Designing a nanobody against the FabR repressor

The target is the HTH-type transcriptional repressor FabR from Dietzia: MADGKSRAEKKRHTRSLIVAAAREKVATTGYHALAVRETARAAGVVPTGFYRHFESIEDLAIVVAEGTAATLARTVAEMIAEDPILETWPDVIVAAGRSDPHEWPALMRGLLDFDHPAYPVVAGAVSDAHRRIAITLSRMPELEGRSPDDVDALADIVVYDLMRTAIAAARGDGDADMECRHRLSAILC

The starting nanobody, numbered sequentially along its chain, is: QVQLQESGGGLVQPGGSLRLSCAASGSTIEDHNVGWYRQAPGKQREPVAISLGDRRTAYAEPVKGRFTISRDNAQNKVYLQMNSLKPEDTAVYYCWLWQFGSAKLSWGQGTQVTVSS

Structure prediction before any mutation:
């Protein structure tokens, strides 16, 4: 046989194309712009073919949001595994931003689309990131004199700077790591 | 596997109150993010209230000051107290849970709230 792909392999490939098209649309236009016909066309299927993979456009939106949440969680896990924080975090963040140009913009779009069913996924991921970073910051000797409320506020700032830096890197900003390092030094020292 | 079951919906006159309850099983709600969405006929689901694992809360603008989300970690339940109800609040209300660490969202089956004179 010249073609080695099975029906299951073709179905998984088609599903991945649908998800990728949706992620790009979310990154550029937001969650409310997702539509079955447009997403199906971008993946090379007719609209009835979409329903072989997803029950609704909202189910697809949730899958896209879960992908962005997983990317944030993985990036934060990589950051907090590293010592020292100021020397390594900007590099981890920039690498994450460059790995997929649509994941980080799509994550940020989810935070802006607070009236969309995807929002609890994105908000949850950001809340989880905040808690992990706050725990890490609370253990820094440089912050020992800070109140718990101050540490929580600093963690919130770091989470949003993480997203800002990853998006800048995704867009090809060559200064993203240097600017991130400067901002982190300014607020944590 | 997390399962969520809503209750407390029903028919109420404008200006009335209802208290929705959501019972969780298969996971504790403690340390996880929980919330409520609603879906009116012919519309997309929209957020109502969120309670984060650190107990911070947020509300959609149309319900601020009228609705209150709360938790009972010991009974593993989430509540939505709805006061000063309006016809515009008519919808199916869904409880949701976001599991910390697993990055997984679970939804309940929904409970109908109808506000009519």
């Amino acid at each position: 046989m010249a073609d080695g792909k099975s029906r299951a392999e073709k179905k998984r490939h088609t599903r991945s194309l649908i998800v990728a098209a949706a992620r790009e649309k979310v990154a550029t236009t937001g969650y409310h712009a997702l539509a079955v016909r447009e997403t199906a066309r971008a993946a090379g299927v007719v609209p009835t073919g979409f329903y072989r993979h997803f029950e609704s456009i909202e189910d697809l939106a949730i899958v896209v949001a879960e992908g962005t949440a997983a990317t944030l969680a993985r990036t934060v896990a990589e950051m907090i595994a590293e010592d020292p924080i100021l020397e390594t975090w900007p590099d981890v963040i920039v690498a994450a931003g460059r790995s997929d140009p649509h994941e980080w913009p799509a994550l940020m779009r989810g935070l802006l689309d607070f009236d969309h069913p995807a929002y609890p996924v994105v908000a949850g991921a950001v809340s989880d990131a905040h808690r992990r970073i706050a725990i890490t910051l609370s253990r820094m000797p440089e912050l020992e004199g800070r109140s718990p409320d101050d540490v929580d506020a600093l963690a919130d700032i770091v989470v949003y700077d993480l997203m800002r830096t990853a998006i800048a890197a995704a867009r090809g900003d060559g200064d993203a790591d240097m600017e991130c390092r400067h901002r982190l030094s300014a607020i944590l020292c | 596997q997390v399962q969520l079951q809503e209750s407390g919906g029903g028919l109420v006159q404008p200006g009335g109150s209802l208290r929705l309850s959501c019972a969780a099983s298969g996971s504790t709600i403690e340390d996880h993010n929980v919330g409520w969405y609603r879906q009116a006929p012919g519309k997309q689901r929209e957020p109502v209230a969120i309670s984060l694992g650190d107990r911070r809360t947020a509300y959609a603008e149309p319900v601020k000051g009228r609705f209150t989300i709360s938790r009972d970690n010991a009974q593993n339940k989430v509540y939505l107290q709805m006061n000063s109800l309006k016809p515009e609040d008519t919808a199916v209300y869904y409880c949701w849970l976001w599991q910390f660490g697993s990055a997984k969202l679970s939804w309940g089956q929904g409970t109908q709230v109808t506000v009519s004179s």

The site on FabR includes a helical stretch from Glu58 to Ala73, a loop from Phe114 to Pro117, a helix running through Tyr119 to Arg131, and Asp156. All structures and outcomes here are model predictions, plausible but untested by experiment.

What happens with tyrosine in place of Trp98 and valine in place of Ala103? Both sit in CDR3, and the starting nanobody has no reliable pose to show their contacts. This mutant ranks far higher and becomes the current lead. Tyr98 rests on the target's Val121, Gly124 and Ala125, and Valine 103 on its Ala69 and Ala70. Both plausibly suit these small nonpolar residues, though neither can be credited alone.

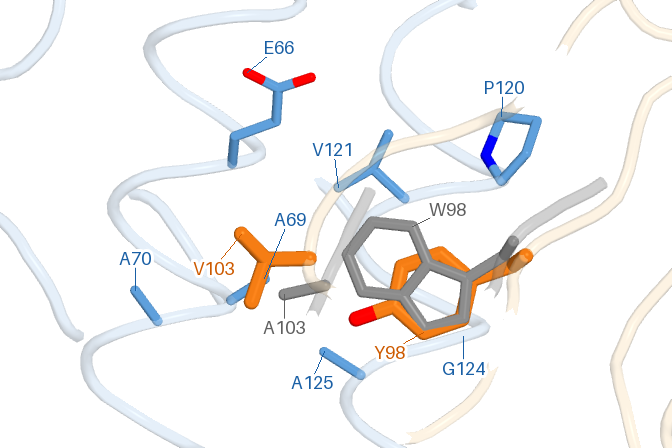
Tyr98 and Val103 near target Ala69, Ala70, Val121, Gly124 and Ala125, with old side chains gray, new ones orange and target residues blue. These views use one predicted model apiece and draw its polar contacts as dashes; only those that persist from model to model count as bonds in the text.

How does glycine fare in place of both Asp31 and Phe100? In CDR1, Asp31 forms a salt bridge with the target's Arg131, while CDR3's Phe100 lies against its Ser127, Asp128 and Arg131. The calculation strongly disfavors the pair and finds no dependable pose. Losing both contacts, or loosening two loops at once, may be too much for this design.

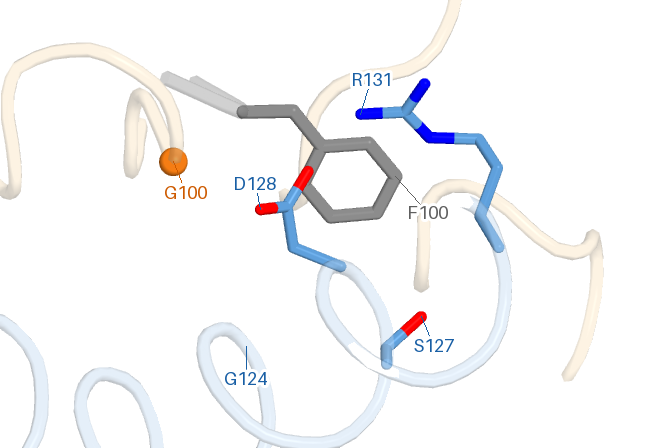
Glycine in place of Phe100, with target Ser127, Asp128 and Arg131.

What about arginine in place of Tyr59 and aspartate in place of Trp96? Tyr59 in CDR2 grazes the target's Phe114, and Trp96 in CDR3 covers its Pro120. The mutant ranks much lower, with no settled pose. A charged carboxylate is probably a poor substitute for an aromatic ring against proline, but Arg59 may share the blame.

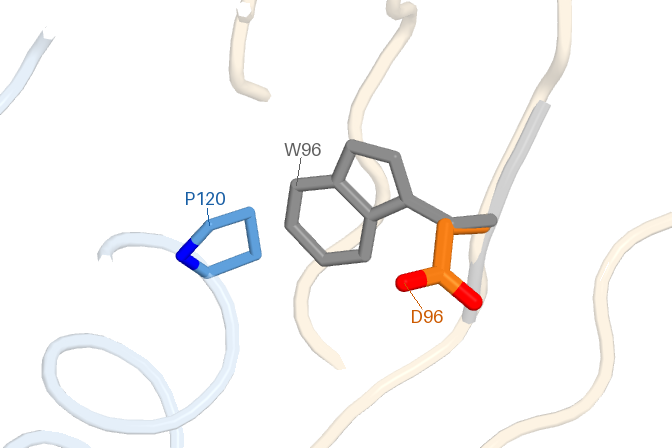
Aspartate in place of Trp96, overlaid on the earlier pose near target Pro120.

What comes of valine in place of Ile50 and aspartate in place of Gly101? CDR2's Ile50 brushes the target's Tyr119 and Ala123, and the backbone of CDR3's Gly101 hydrogen bonds to its Asp128. This pair is heavily disfavored, and the pose becomes uncertain. Either replacement, or their combination, could be responsible.

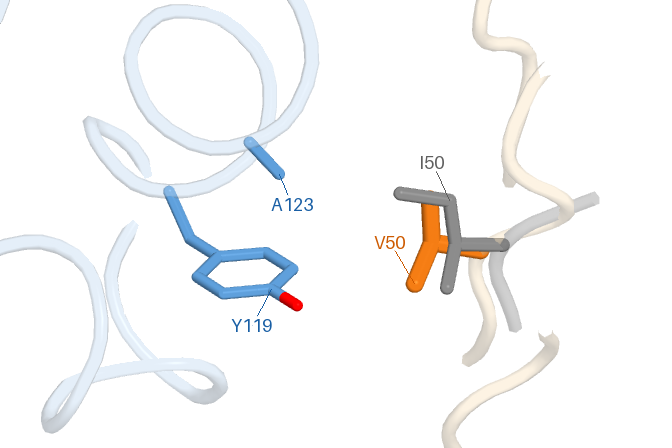
Valine in place of Ile50, with target Tyr119 and Ala123.

And glutamate in place of Leu52, with leucine in place of Tyr98? Leu52 in CDR2 lightly touches the target's Ser127, while Tyr98 spans its Val121, Gly124 and Ala125. The mutant ranks far lower and cannot be placed reliably. Leucine may cover that shallow patch less well than tyrosine, and the charge at 52 could also hurt.

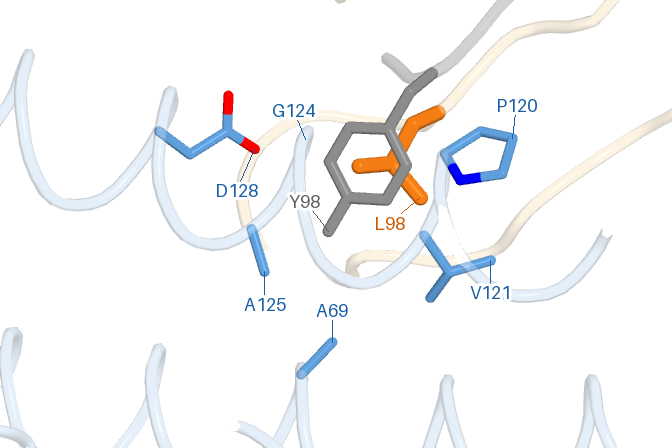
Leucine in place of Tyr98, with target Val121, Gly124 and Ala125.

What does tryptophan do in place of Val103? The valine sits against the target's Ala69 and Ala70. This single replacement is strongly disfavored, leaving no trustworthy pose. The large indole probably lacks room against the helix.

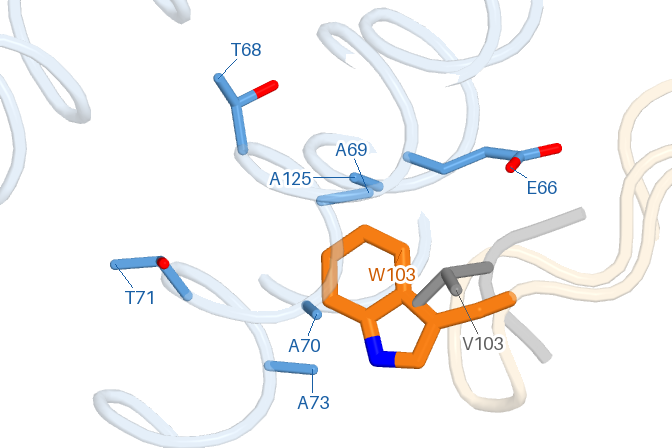
Tryptophan in place of Val103, overlaid on the earlier pose near target Glu66, Ala69, Ala70 and Ala73.

How does serine compare in place of Asn33? This CDR1 asparagine hydrogen bonds to the target's Ser127. The mutant ranks higher and is now the current lead. Ser33 only skims the target's Gly124 and Ser127, but the binder's Leu52 settles onto target Ala123 and Ser127, and its Gly53 backbone bonds to that serine. The smaller side chain may let CDR2 approach, outweighing contacts lost by the binder's Tyr37 and Phe100.

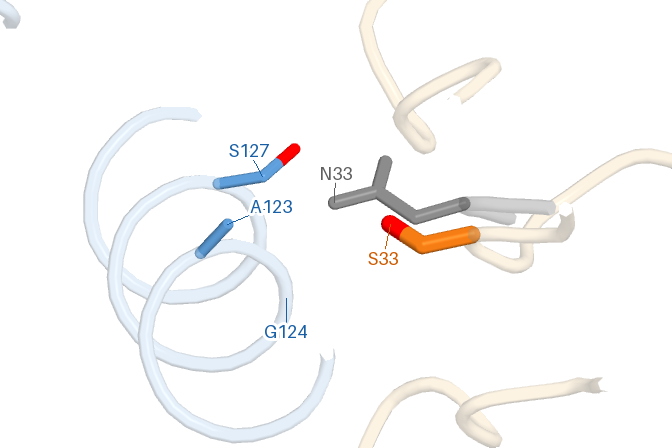
Serine in place of Asn33, with target Ala123, Gly124 and Ser127.

What follows from aspartate alone in place of Gly101? The glycine's backbone still bonds to the target's Asp128. The calculation favors this mutant, which takes over as the current lead. Asp101 has no steady contact, but the binder's Val103 and Leu105 engage target Glu66, and its Trp107 meets target Ile62, while Phe100 and Lys104 each lose a contact. CDR3 seems to shift. The earlier pair's poor showing may therefore reflect Val50, or the Asn33 then present.

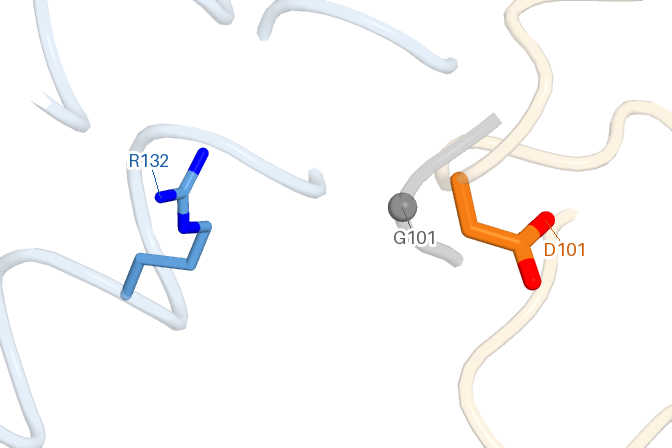
Aspartate in place of Gly101, with target Arg132.

What is the effect of glutamate in place of Asp54 and phenylalanine in place of Tyr98? CDR2's Asp54 bonds through its backbone to the target's Ser127, and Tyr98 covers the same patch as before. The mutant ranks far lower. Phe98 keeps the ring contacts, but Glu54 has no stable partner, and the binder's Gln44 and Trp107 lose hold of target Pro117 and Ile62, respectively. The contacts do not reveal which replacement is at fault.

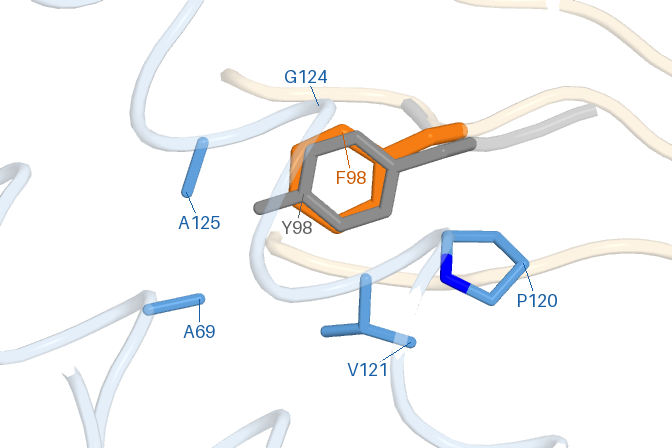
Phenylalanine in place of Tyr98, with target Val121, Gly124 and Ala125.

Where does aspartate in place of Gly53 lead? This CDR2 glycine now only grazes the target's Ser127. The rank is essentially unchanged, so the glycine stays. Asp53 and the binder's Arg56 bond to that serine, and its Arg55 pairs with target Asp152, while Asp54 loses its backbone bond. These exchanges appear to balance out.

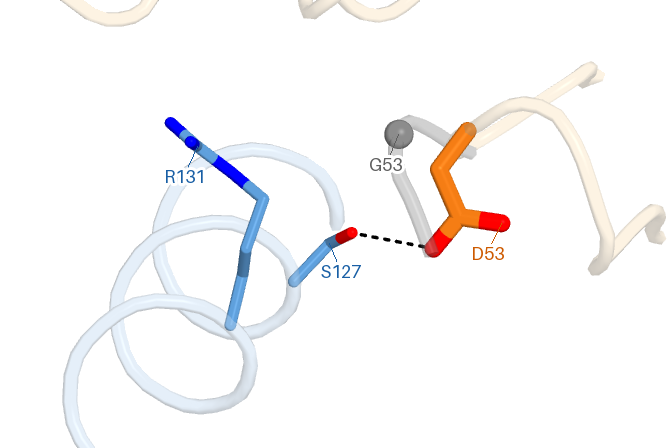
Aspartate in place of Gly53, with target Ser127 and Arg131.

What about glutamine in place of Ala58 and glycine in place of Phe100? Ala58 in CDR2 just reaches the target's Phe114, and Phe100 leans on its Asp128. The pair is favored and becomes the current lead. Gln58 lies against target Tyr119 and hydrogen bonds to it, while Gly100 keeps only faint contact with Asp128. The longer polar side chain plausibly helps, though its share is not isolated. The phenyl ring, already making fewer contacts, seems dispensable here.

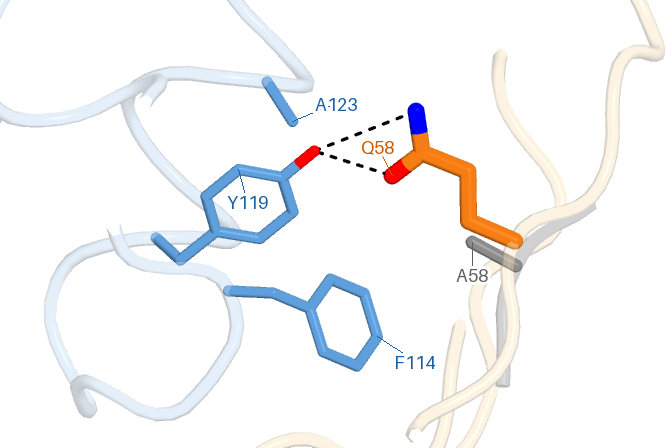
Glutamine in place of Ala58, with target Phe114, Tyr119 and Ala123.

How does aspartate in place of Gly53 fare in this background? The glycine's backbone is again bonded to the target's Ser127. The mutant ranks about level and is set aside. Asp53 hardly touches the serine, but the binder's Leu52 takes over the backbone bond and its Arg56 bonds to target Hist130, which may compensate.

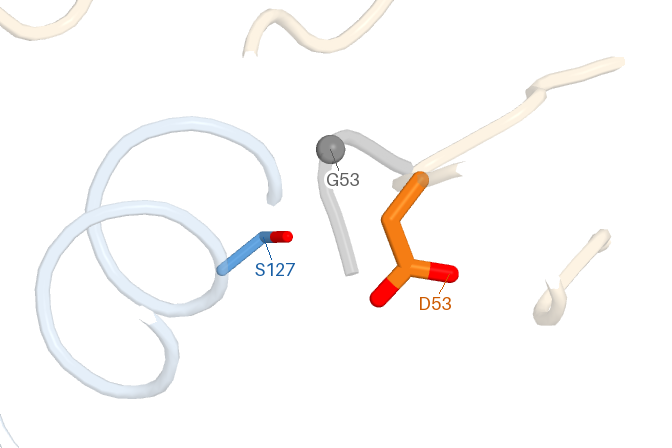
Aspartate in place of Gly53, with target Ser127.

What results from threonine in place of Leu52 and isoleucine in place of Gly100? Leu52 rests on the target's Ala123 and Ser127, and Gly100 skims its Asp128. The calculation disfavors this mutant by a wide margin. Ile100 presses on Asp128, Thr52 keeps only the serine contact, and the binder's Leu105 leaves target Ile62, although Asp54 gains contact with Ser127. Lost nonpolar packing is a likely cause, but either replacement could drive it.

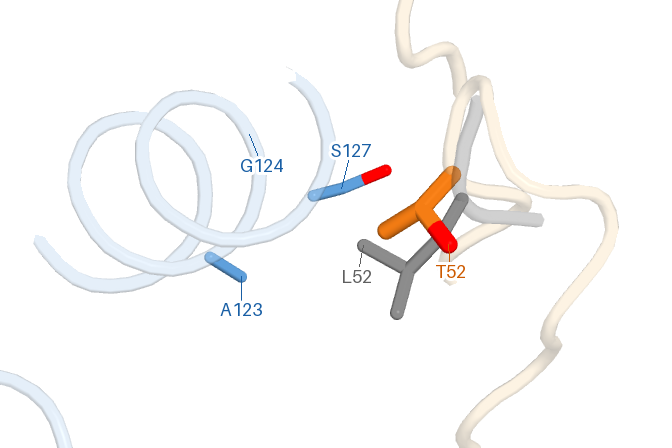
Threonine in place of Leu52, with target Ala123, Gly124 and Ser127.

What does glycine alone do in place of Asp31? By now the aspartate only brushes the target's Arg131. The rank barely moves, and the current lead stands. Gly31 makes the same faint contact, suggesting that the side chain adds little in this pose.

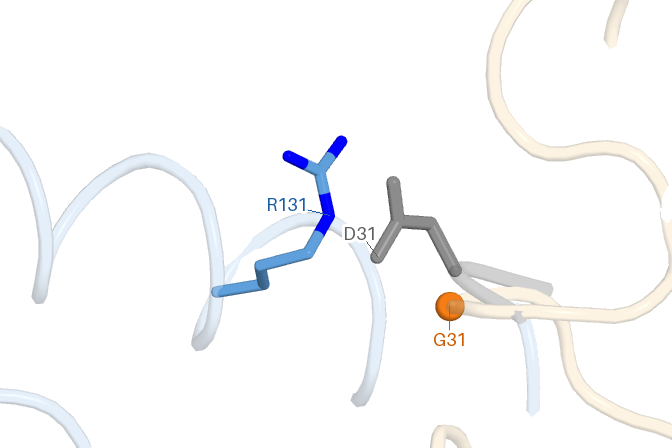
Glycine in place of Asp31, with target Arg131.

And glycine in place of Asp31 together with glutamate in place of Asp54? Besides Asp31's light touch on the target's Arg131, Asp54 bonds to its Ser127 and His130. The pair is neither favored nor disfavored and is not kept. Neither new residue holds a contact, but the binder's Arg55 reaches target His130 and Asp156, perhaps making up the loss. Tolerance of Glu54 points to Phe98 as the earlier problem, although the background differs.

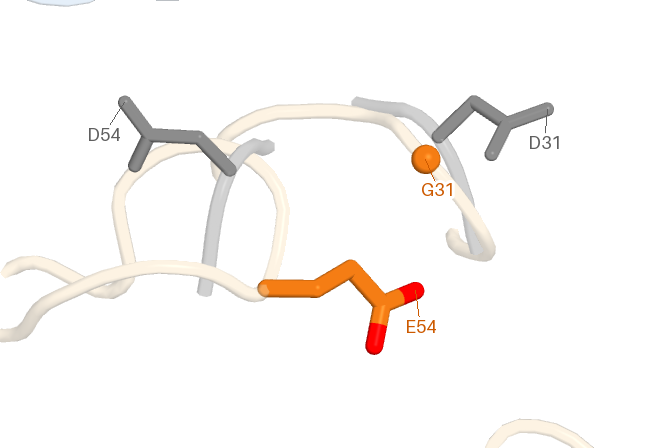
Glycine in place of Asp31 and glutamate in place of Asp54, with the old binder overlaid on the new pose.

What happens with asparagine in place of Arg56? This CDR2 arginine forms a salt bridge with the target's Asp156. The mutant ranks much the same, so the arginine remains. Asn56 finds no lasting partner, implying that the bridge contributes little to predicted binding.

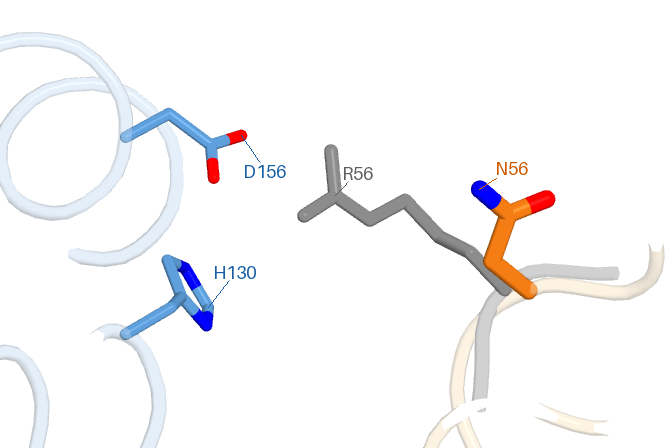
Asparagine in place of Arg56, with target His130 and Asp156.

The best design ranks far above the start and has a confidently predicted interface. It carries Ser33, Gln58, Tyr98, Gly100, Asp101 and Val103: QVQLQESGGGLVQPGGSLRLSCAASGSTIEDHSVGWYRQAPGKQREPVAISLGDRRTQYAEPVKGRFTISRDNAQNKVYLQMNSLKPEDTAVYYCWLYQGDSVKLSWGQGTQVTVSS

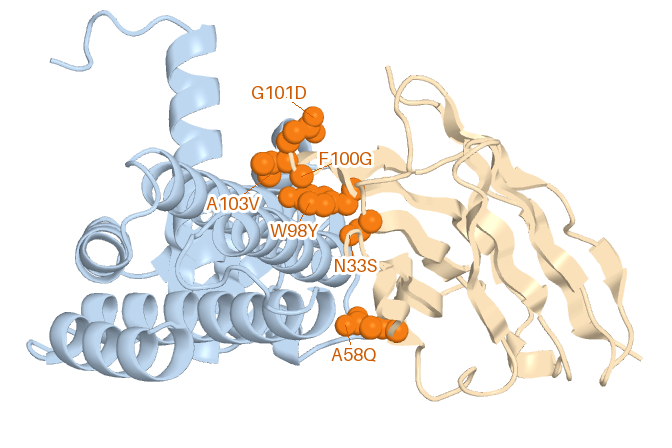
The final complex, with the target pale blue, the binder pale orange and changed side chains as orange spheres.

What does FabR want from a binder? The predictions favor nonpolar coverage of its helices: tyrosine at binder position 98 over target Val121, Gly124 and Ala125, compact valine at 103 against Ala69 and Ala70, tryptophan at 96 on Pro120, and leucine at 52 on Ala123 and Ser127. The binder's Leu105 and Trp107 cover target Ile62, its Ile50 meets Tyr119, and its framework Tyr37, Gln44 and Pro47 hold the region around Pro117.

The calculation also favors a small serine at binder position 33, then aspartate at 101, and glutamine at 58 reaching target Tyr119, accompanied by glycine at 100. Polar changes at 31, 53, 54 and 56 matter little once the surrounding interface is established. The clearest thing to avoid is tryptophan-sized bulk at 103. Polar residues at 52, aspartate at 96, valine at 50, and leucine or phenylalanine at 98 are also suspect, though each is tested only alongside another replacement.